The target is a DUF1499 domain-containing protein from Mycoplasmatota.

Target sequence: MPIYRTQDSHKDPKLQTKWYQNDYKESVAAVMTILKNFGFTLKHQDDNFGEFIFERKGDTLDVRVISLQRKQTAIDFNFNVSNFFDFGRGKQVISELYQRLDKMLTQRKFV

Starting nanobody (VHH), numbered sequentially along the chain: DVQLQASGGGSVQAGGSLRLSCVASQNTSIFTDMGWYRQVPGSQRERVALIYSVLTGYAGSVEGRFTISRDNAKNSIYLQMNNLKPEDSAVYYCRAYRGRAYWGQGTQVTVSS

A model of the two together, with the target as the first chain:
């Protein structure tokens, strides 16, 4: 079963963590809107830890939304694809989710 | 399976220091983040300090007094707690995240006036 994880140091740019100049609540609202539009159903939400579980057609998408300080919020995905013959489609989904987030939020780069 | 072992709690007088340690059974680089949380009876666990990649974040109540650090060679994170106050008394838990949360056992910190 393919698992696609994003990580800040990921070698594939499509799977690198995205950081935003938005606060936690605004970032979560964007996540909720985008994932609903992609056919995901929210199954678990824990705002104390910034953790969310979504499901779609047997697939599981874990979302981590973490604010280290004001206007510094990371969004990471862990996508479990139920179809063994996914052939990178899970990576394309994550890429599209980030493209939509980039339109609703303000991307932050830091050094 | 991921296991986290926290230690270093104890009793100290206000103004004192403690250092907490958390050893992971896996290389700490596999986690999206690792951190320290604390809980007093009747409340939910609250974030104290977090390492996310090379960045750190602190609760406002501990900033400037607590320092989180990581030693990947020892698969460990640490919490140096200086200038402790009675309101810092709690059970402290280490936590790691990789698609789901993994929790260590709590270690009690008690700060007496």
């Amino acid at each position: 079963m393919p698992i696609y994880r994003t990580q800040d140091s990921h070698k594939d740019p499509k799977l690198q963590t995205k950081w935003y100049q938005n606060d936690y609540k605004e970032s979560v609202a964007a996540v909720m809107t985008i994932l609903k539009n992609f056919g995901f159903t929210l199954k678990h939400q824990d705002d104390n830890f910034g953790e969310f579980i979504f499901e779609r057609k047997g697939d599981t998408l874990d979302v981590r939304v973490i604010s280290l300080q004001r206007k510094q919020t990371a969004i990471d995905f862990n996508f479990n694809v139920s179809n063994f013959f996914d052939f990178g489609r899970g990576k394309q989904v994550i890429s599209e989710l980030y493209q939509r987030l980039d339109k609703m939020l303000t991307q932050r780069k830091f050094v | 399976d991921v296991q986290l072992q926290a230690s270093g709690g104890g009793s100290v007088q206000a103004g004192g220091s403690l250092r907490l340690s958390c050893v992971a059974s896996q290389n700490t680089s596999i986690f999206t983040d690792m951190g320290w949380y604390r809980q007093v009876p009747g409340s939910q666990r609250e974030r104290v300090a977090l390492i996310y990649s090379v960045l750190t974040g602190y609760a406002g109540s501990v900033e400037g007094r607590f320092t989180i650090s990581r030693d990947n060679a020892k698969n460990s994170i640490y919490l140096q707690m200086n200038n402790l106050k009675p309101e810092d008394s709690a059970v402290y838990y280490c936590r790691a995240y990789r698609g789901r949360a993994y929790w260590g056992q709590g270690t009690q910190v008690t700060v007496s006036s």

Structures and binding effects alike are predicted, not measured, and may be mistaken.

## Round 1: D33->I

With D33->I in CDR1, computed binding goes down sharply. The aspartate forms a salt bridge with target R64, whereas isoleucine rests against target I66. Binder Y52 gains a hydrogen bond to target T17 but leaves A74, and binder S29 and T32 lose their contacts with target Q7 and D76. A hydrophobic contact seems a poor substitute for the charge pair. The starting sequence remains the working design.

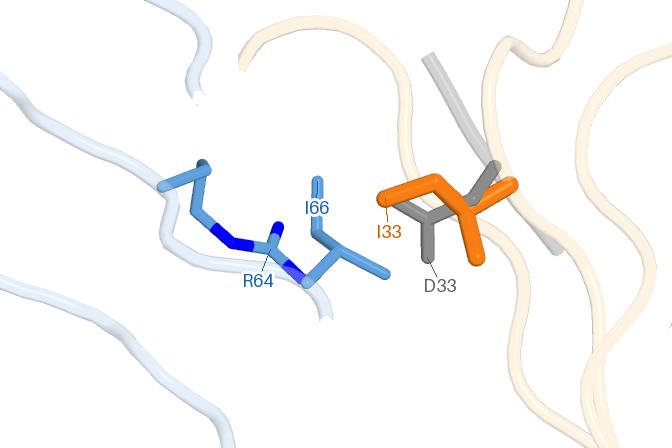
D33->I beside target R64 and I66, with the old side chain in gray, the new one in orange and target residues in blue. Each close-up shows one of several predicted models, with close polar atoms joined by dashes; some don't hold up in repeat predictions, and the text doesn't count them.

## Round 2: L50->W

L50->W in CDR2 ranks far worse. Leucine only grazes target I66 and L68. Tryptophan makes fuller contact with L68, but binder S29 loses its backbone hydrogen bond to target Q7, and binder T32 leaves target D76. The large ring may shift how the nanobody sits.

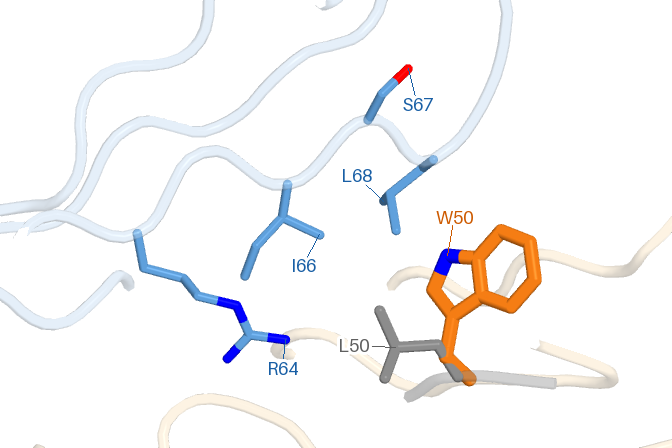
L50->W with target R64, I66, S67 and L68.

## Round 3: Y52->G

Y52->G in CDR2 is predicted to be very harmful. Tyrosine lies against target W19, I66, L68 and A74 and hydrogen-bonds to D76. The glycine variant cannot be placed reliably on the target, so its contacts are unknown. Removing the side chain probably leaves this hydrophobic patch uncovered.

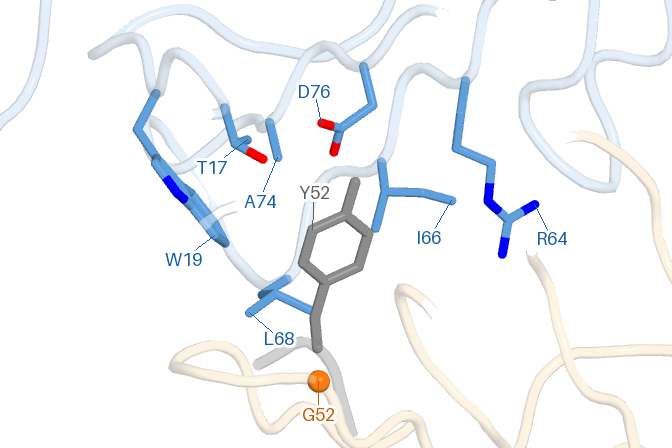
Y52->G, with the variant overlaid on the earlier design's pose, near target T17, W19, R64, I66, L68, A74 and D76.

## Round 4: R95->Y

R95->Y in CDR3 leaves computed binding about level. Both side chains contact target F49. The edit gives up a salt bridge to target E51 but also removes a positive charge near target R64, and these effects may cancel. Elsewhere, binder Y37 and Y52 gain contacts while S29, T32 and R98 lose them.

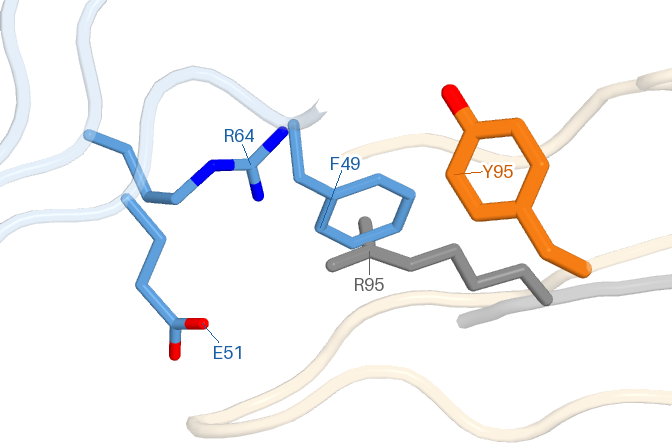
R95->Y with target F49, E51 and R64.

## Round 5: D33->E

D33->E is predicted to be harmless, with no gain. Glutamate preserves the salt bridge to target R64, although binder S29, T32 and R98 lose contacts with target Q7, D76 and R5, respectively. The charge appears to matter more than the side chain's length or those other contacts.

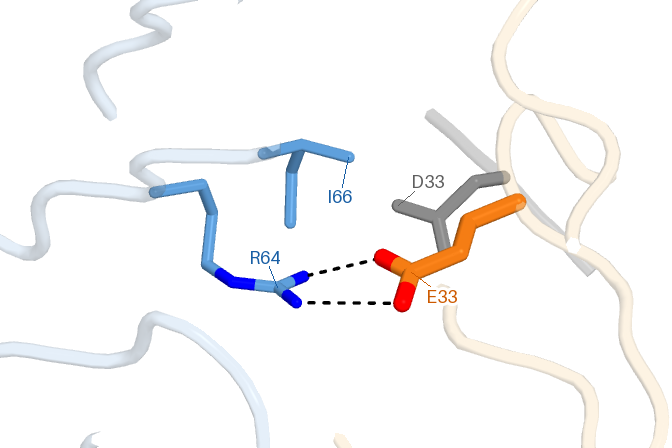
D33->E with target R64 and I66.

## Round 6: S29->N

S29->N in CDR1 ranks about the same as the working design. The backbone hydrogen bond to target Q7 disappears, and asparagine finds no lasting partner. This suggests that the bond contributes little, so its loss is unlikely to explain the earlier large drops.

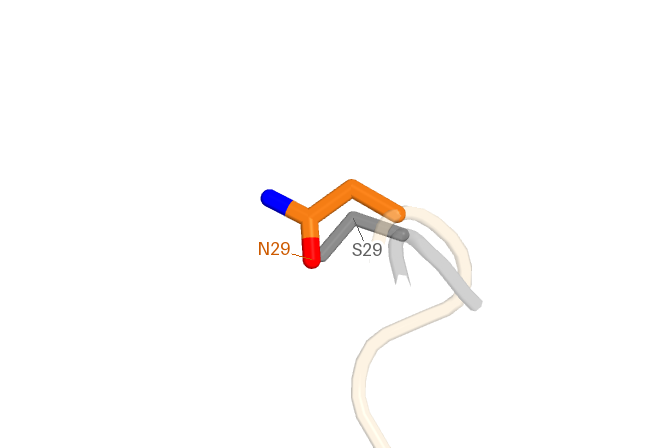
S29->N, with no target residue near enough to be drawn.

## Round 7: Y97->T

Computed binding hardly moves with Y97->T in CDR3. Tyrosine lies against target E51 and R64, while threonine only brushes R64. Binder S29, T32 and R98 also lose contacts. The contacts do not explain why this costs so little. The working design keeps its tyrosine.

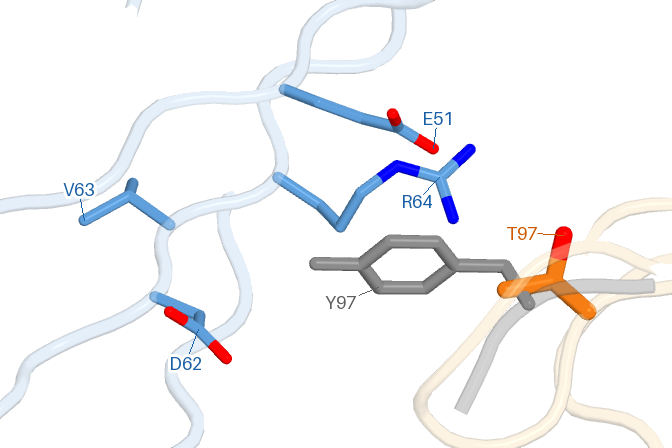
Y97->T with target E51, D62, V63 and R64.

## Round 8: D33->N

D33->N ranks worse. Asparagine has nearly the shape of aspartate but no charge, and the salt bridge to target R64 gives way to a faint contact with I66. The losses elsewhere match those of the harmless D33->E, which points to the missing charge as the cause.

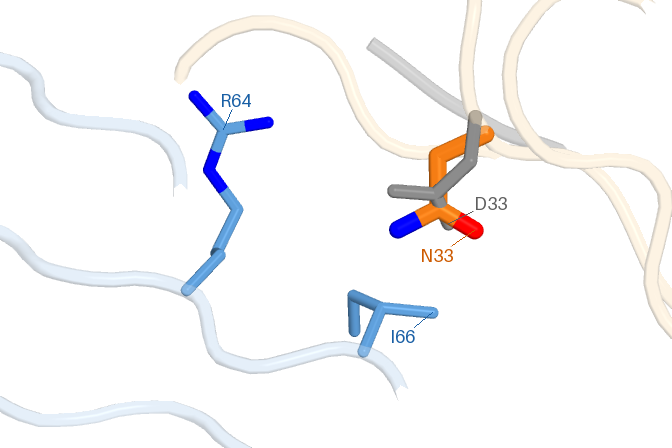
D33->N with target R64 and I66.

## Round 9: R95->Q

With R95->Q, computed binding goes up. Glutamine stays against target F49 while dropping both the salt bridge to E51 and the like charge near R64. Binder Y97 and A101 now also meet target F49, and binder L50 settles against target I66.

Tyrosine removes the same charge without benefit, so relief of repulsion is unlikely to be the whole reason. The slimmer glutamine may let CDR3 close around target F49. The edit enters the working design.

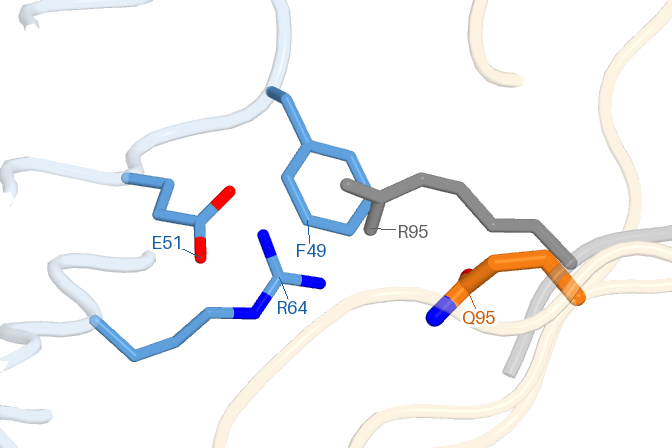
R95->Q with target F49, E51 and R64.

## Round 10: Y52->V

Y52->V ranks better. In the working design, tyrosine contacts target W19, L68 and A74 and hydrogen-bonds to D76. Valine keeps only W19 and adds I66. Binder T32 and D33 gain contacts with target Q7 and I66, respectively, while binder L50 leaves target I66 and binder L55 leaves target L68.

Set beside the glycine result, this suggests that the position needs a hydrophobic side chain but can do without the ring and its hydrogen bond. V52 is carried forward with Q95.

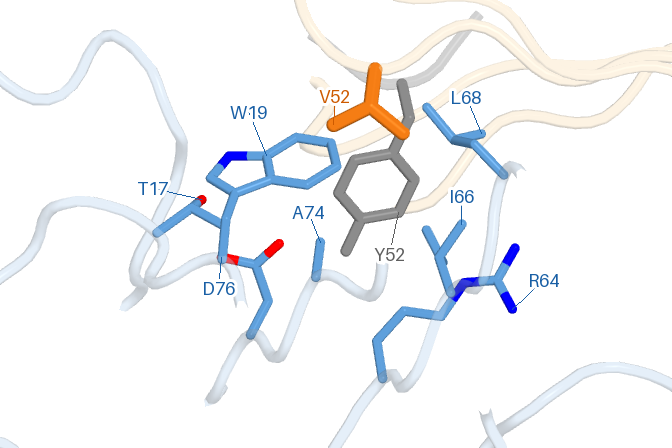
Y52->V with target T17, W19, R64, I66, L68, A74 and D76.

## Round 11: T32->L

T32->L in CDR1 is predicted to be harmful. Threonine touches target Q7 and D76, and leucine trades Q7 for R64. Binder L50 and L55 gain hydrophobic contacts, but binder Y97 loses a hydrogen bond it now makes to target E51 in the working design. A larger nonpolar group may fit poorly beside the charged target residues. T32 stays.

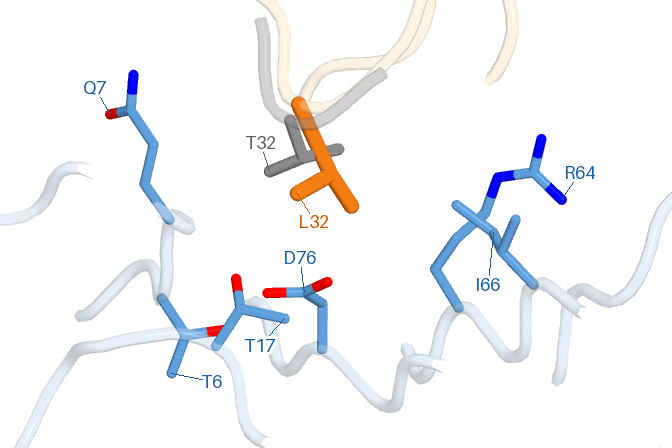
T32->L with target T6, Q7, T17, R64, I66 and D76.

## Round 12: F31->T

F31->T in CDR1 sends computed binding far down. Phenylalanine only skims target Q7 and threonine has no stable contact, so direct contacts do not account for the drop. Elsewhere, binder S29, T32 and Q95 lose contacts, while binder R45, L55 and G99 gain them. Such scattered changes suggest that the ring supports the loop's shape and thus the whole pose. F31 stays.

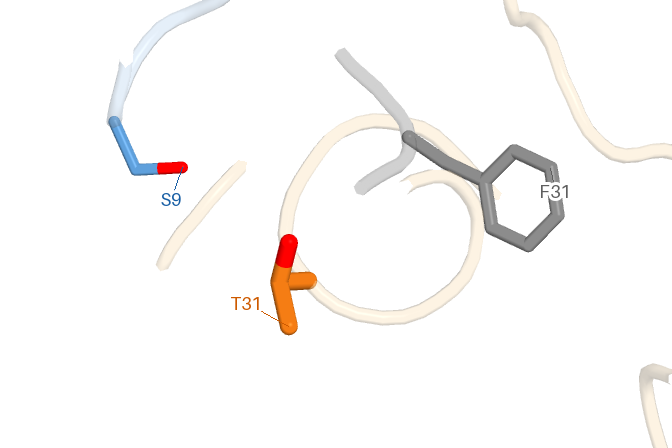
F31->T near target S9, with the old binder overlaid on the new pose.

## Round 13: R100->S

R100->S in CDR3 makes no clear difference to the ranking. Arginine and serine both have only marginal contact with target E51, and the other contacts hold. The arginine's charge seems to add little here. The edit is not adopted.

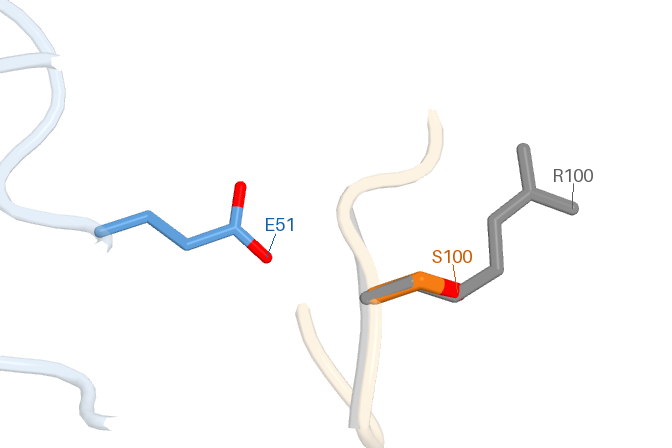
R100->S with target E51.

## Round 14: L55->K

L55->K in CDR2 is predicted to be helpful. Leucine rests on target W19. Lysine keeps that contact, reaches target F110 and forms a salt bridge with target D8, although binder S53 loses its hydrogen bond to that aspartate. Lysine likely suits this mixed surface because its carbon chain can lie along the aromatic rings while its charged tip meets the acid. K55 joins the working design.

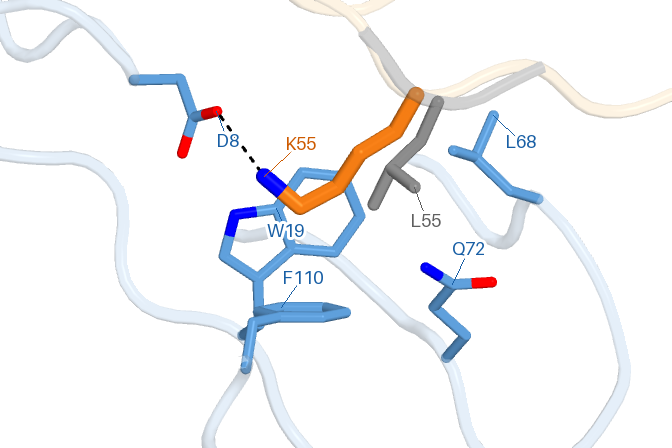
L55->K with target D8, W19, L68, Q72 and F110.

## Round 15: T56->S

After T56->S in CDR2, computed binding is essentially unchanged. Either residue just grazes target L68, so threonine's methyl group appears dispensable. Binder L50 regains contact with target I66 without evident benefit. The working design keeps T56.

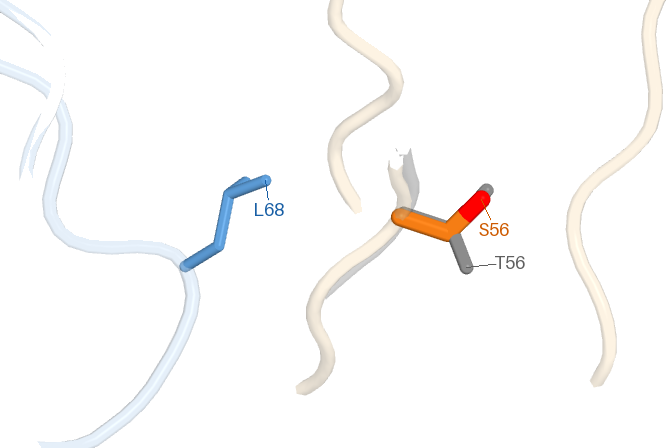
T56->S with target L68.

## Round 16: Y97->N

Y97->N ranks far worse. Tyrosine now spans target F49, E51 and R64 and hydrogen-bonds to E51, whereas asparagine retains only R64. Binder Q95 and A101 also come away from target F49.

Y97->T is harmless in the starting design, where the ring lacks the F49 contact and the hydrogen bond. The tyrosine may have become more important since R95->Q, though both the replacement and the background differ between these rounds. Y97 stays.

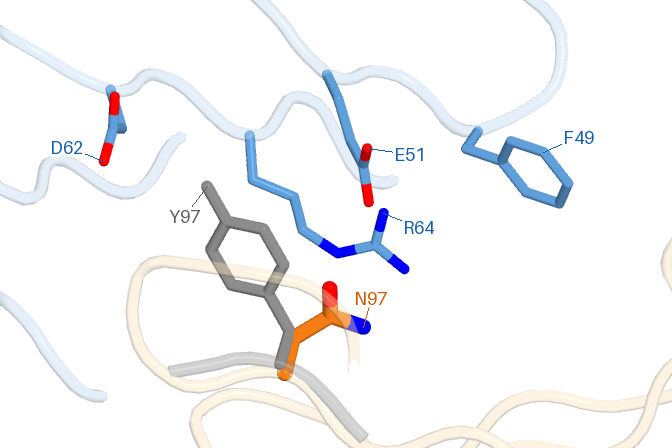
Y97->N with target F49, E51, D62 and R64.

## Final design

The best design carries Y52->V + L55->K + R95->Q. It ranks far better than the start, and its interface is predicted with confidence.

Final sequence: DVQLQASGGGSVQAGGSLRLSCVASQNTSIFTDMGWYRQVPGSQRERVALIVSVKTGYAGSVEGRFTISRDNAKNSIYLQMNNLKPEDSAVYYCQAYRGRAYWGQGTQVTVSS

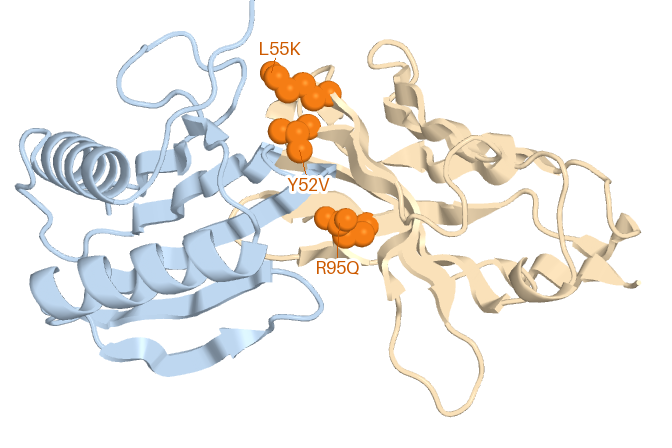
The whole final complex, with the target in pale blue, the binder in pale orange and the side chains that differ from the start as orange spheres.

## What the predictions favor

In CDR1, the predictions favor an acid at binder position 33 to pair with target R64, and either aspartate or glutamate serves. They prefer threonine to leucine at 32 and phenylalanine to threonine at 31, even though that ring hardly meets the target.

In CDR2, they favor a compact hydrophobic valine at 52 against target W19 and I66. Lysine is preferred at 55, where it pairs with target D8 and lies against W19 and F110.

In CDR3, they favor neutral glutamine at 95 together with tyrosine at 97. These join binder Y37, A101 and W103 around target F49, and the tyrosine at 97 also reaches target E51 and R64.

Binder positions 29, 56 and 100 tolerate the polar replacements tried. The predictions argue against removing the charge at 33, placing tryptophan at 50, stripping the side chain from 52, or swapping the ring for a small polar group at 31 or, once it contacts target F49, at 97.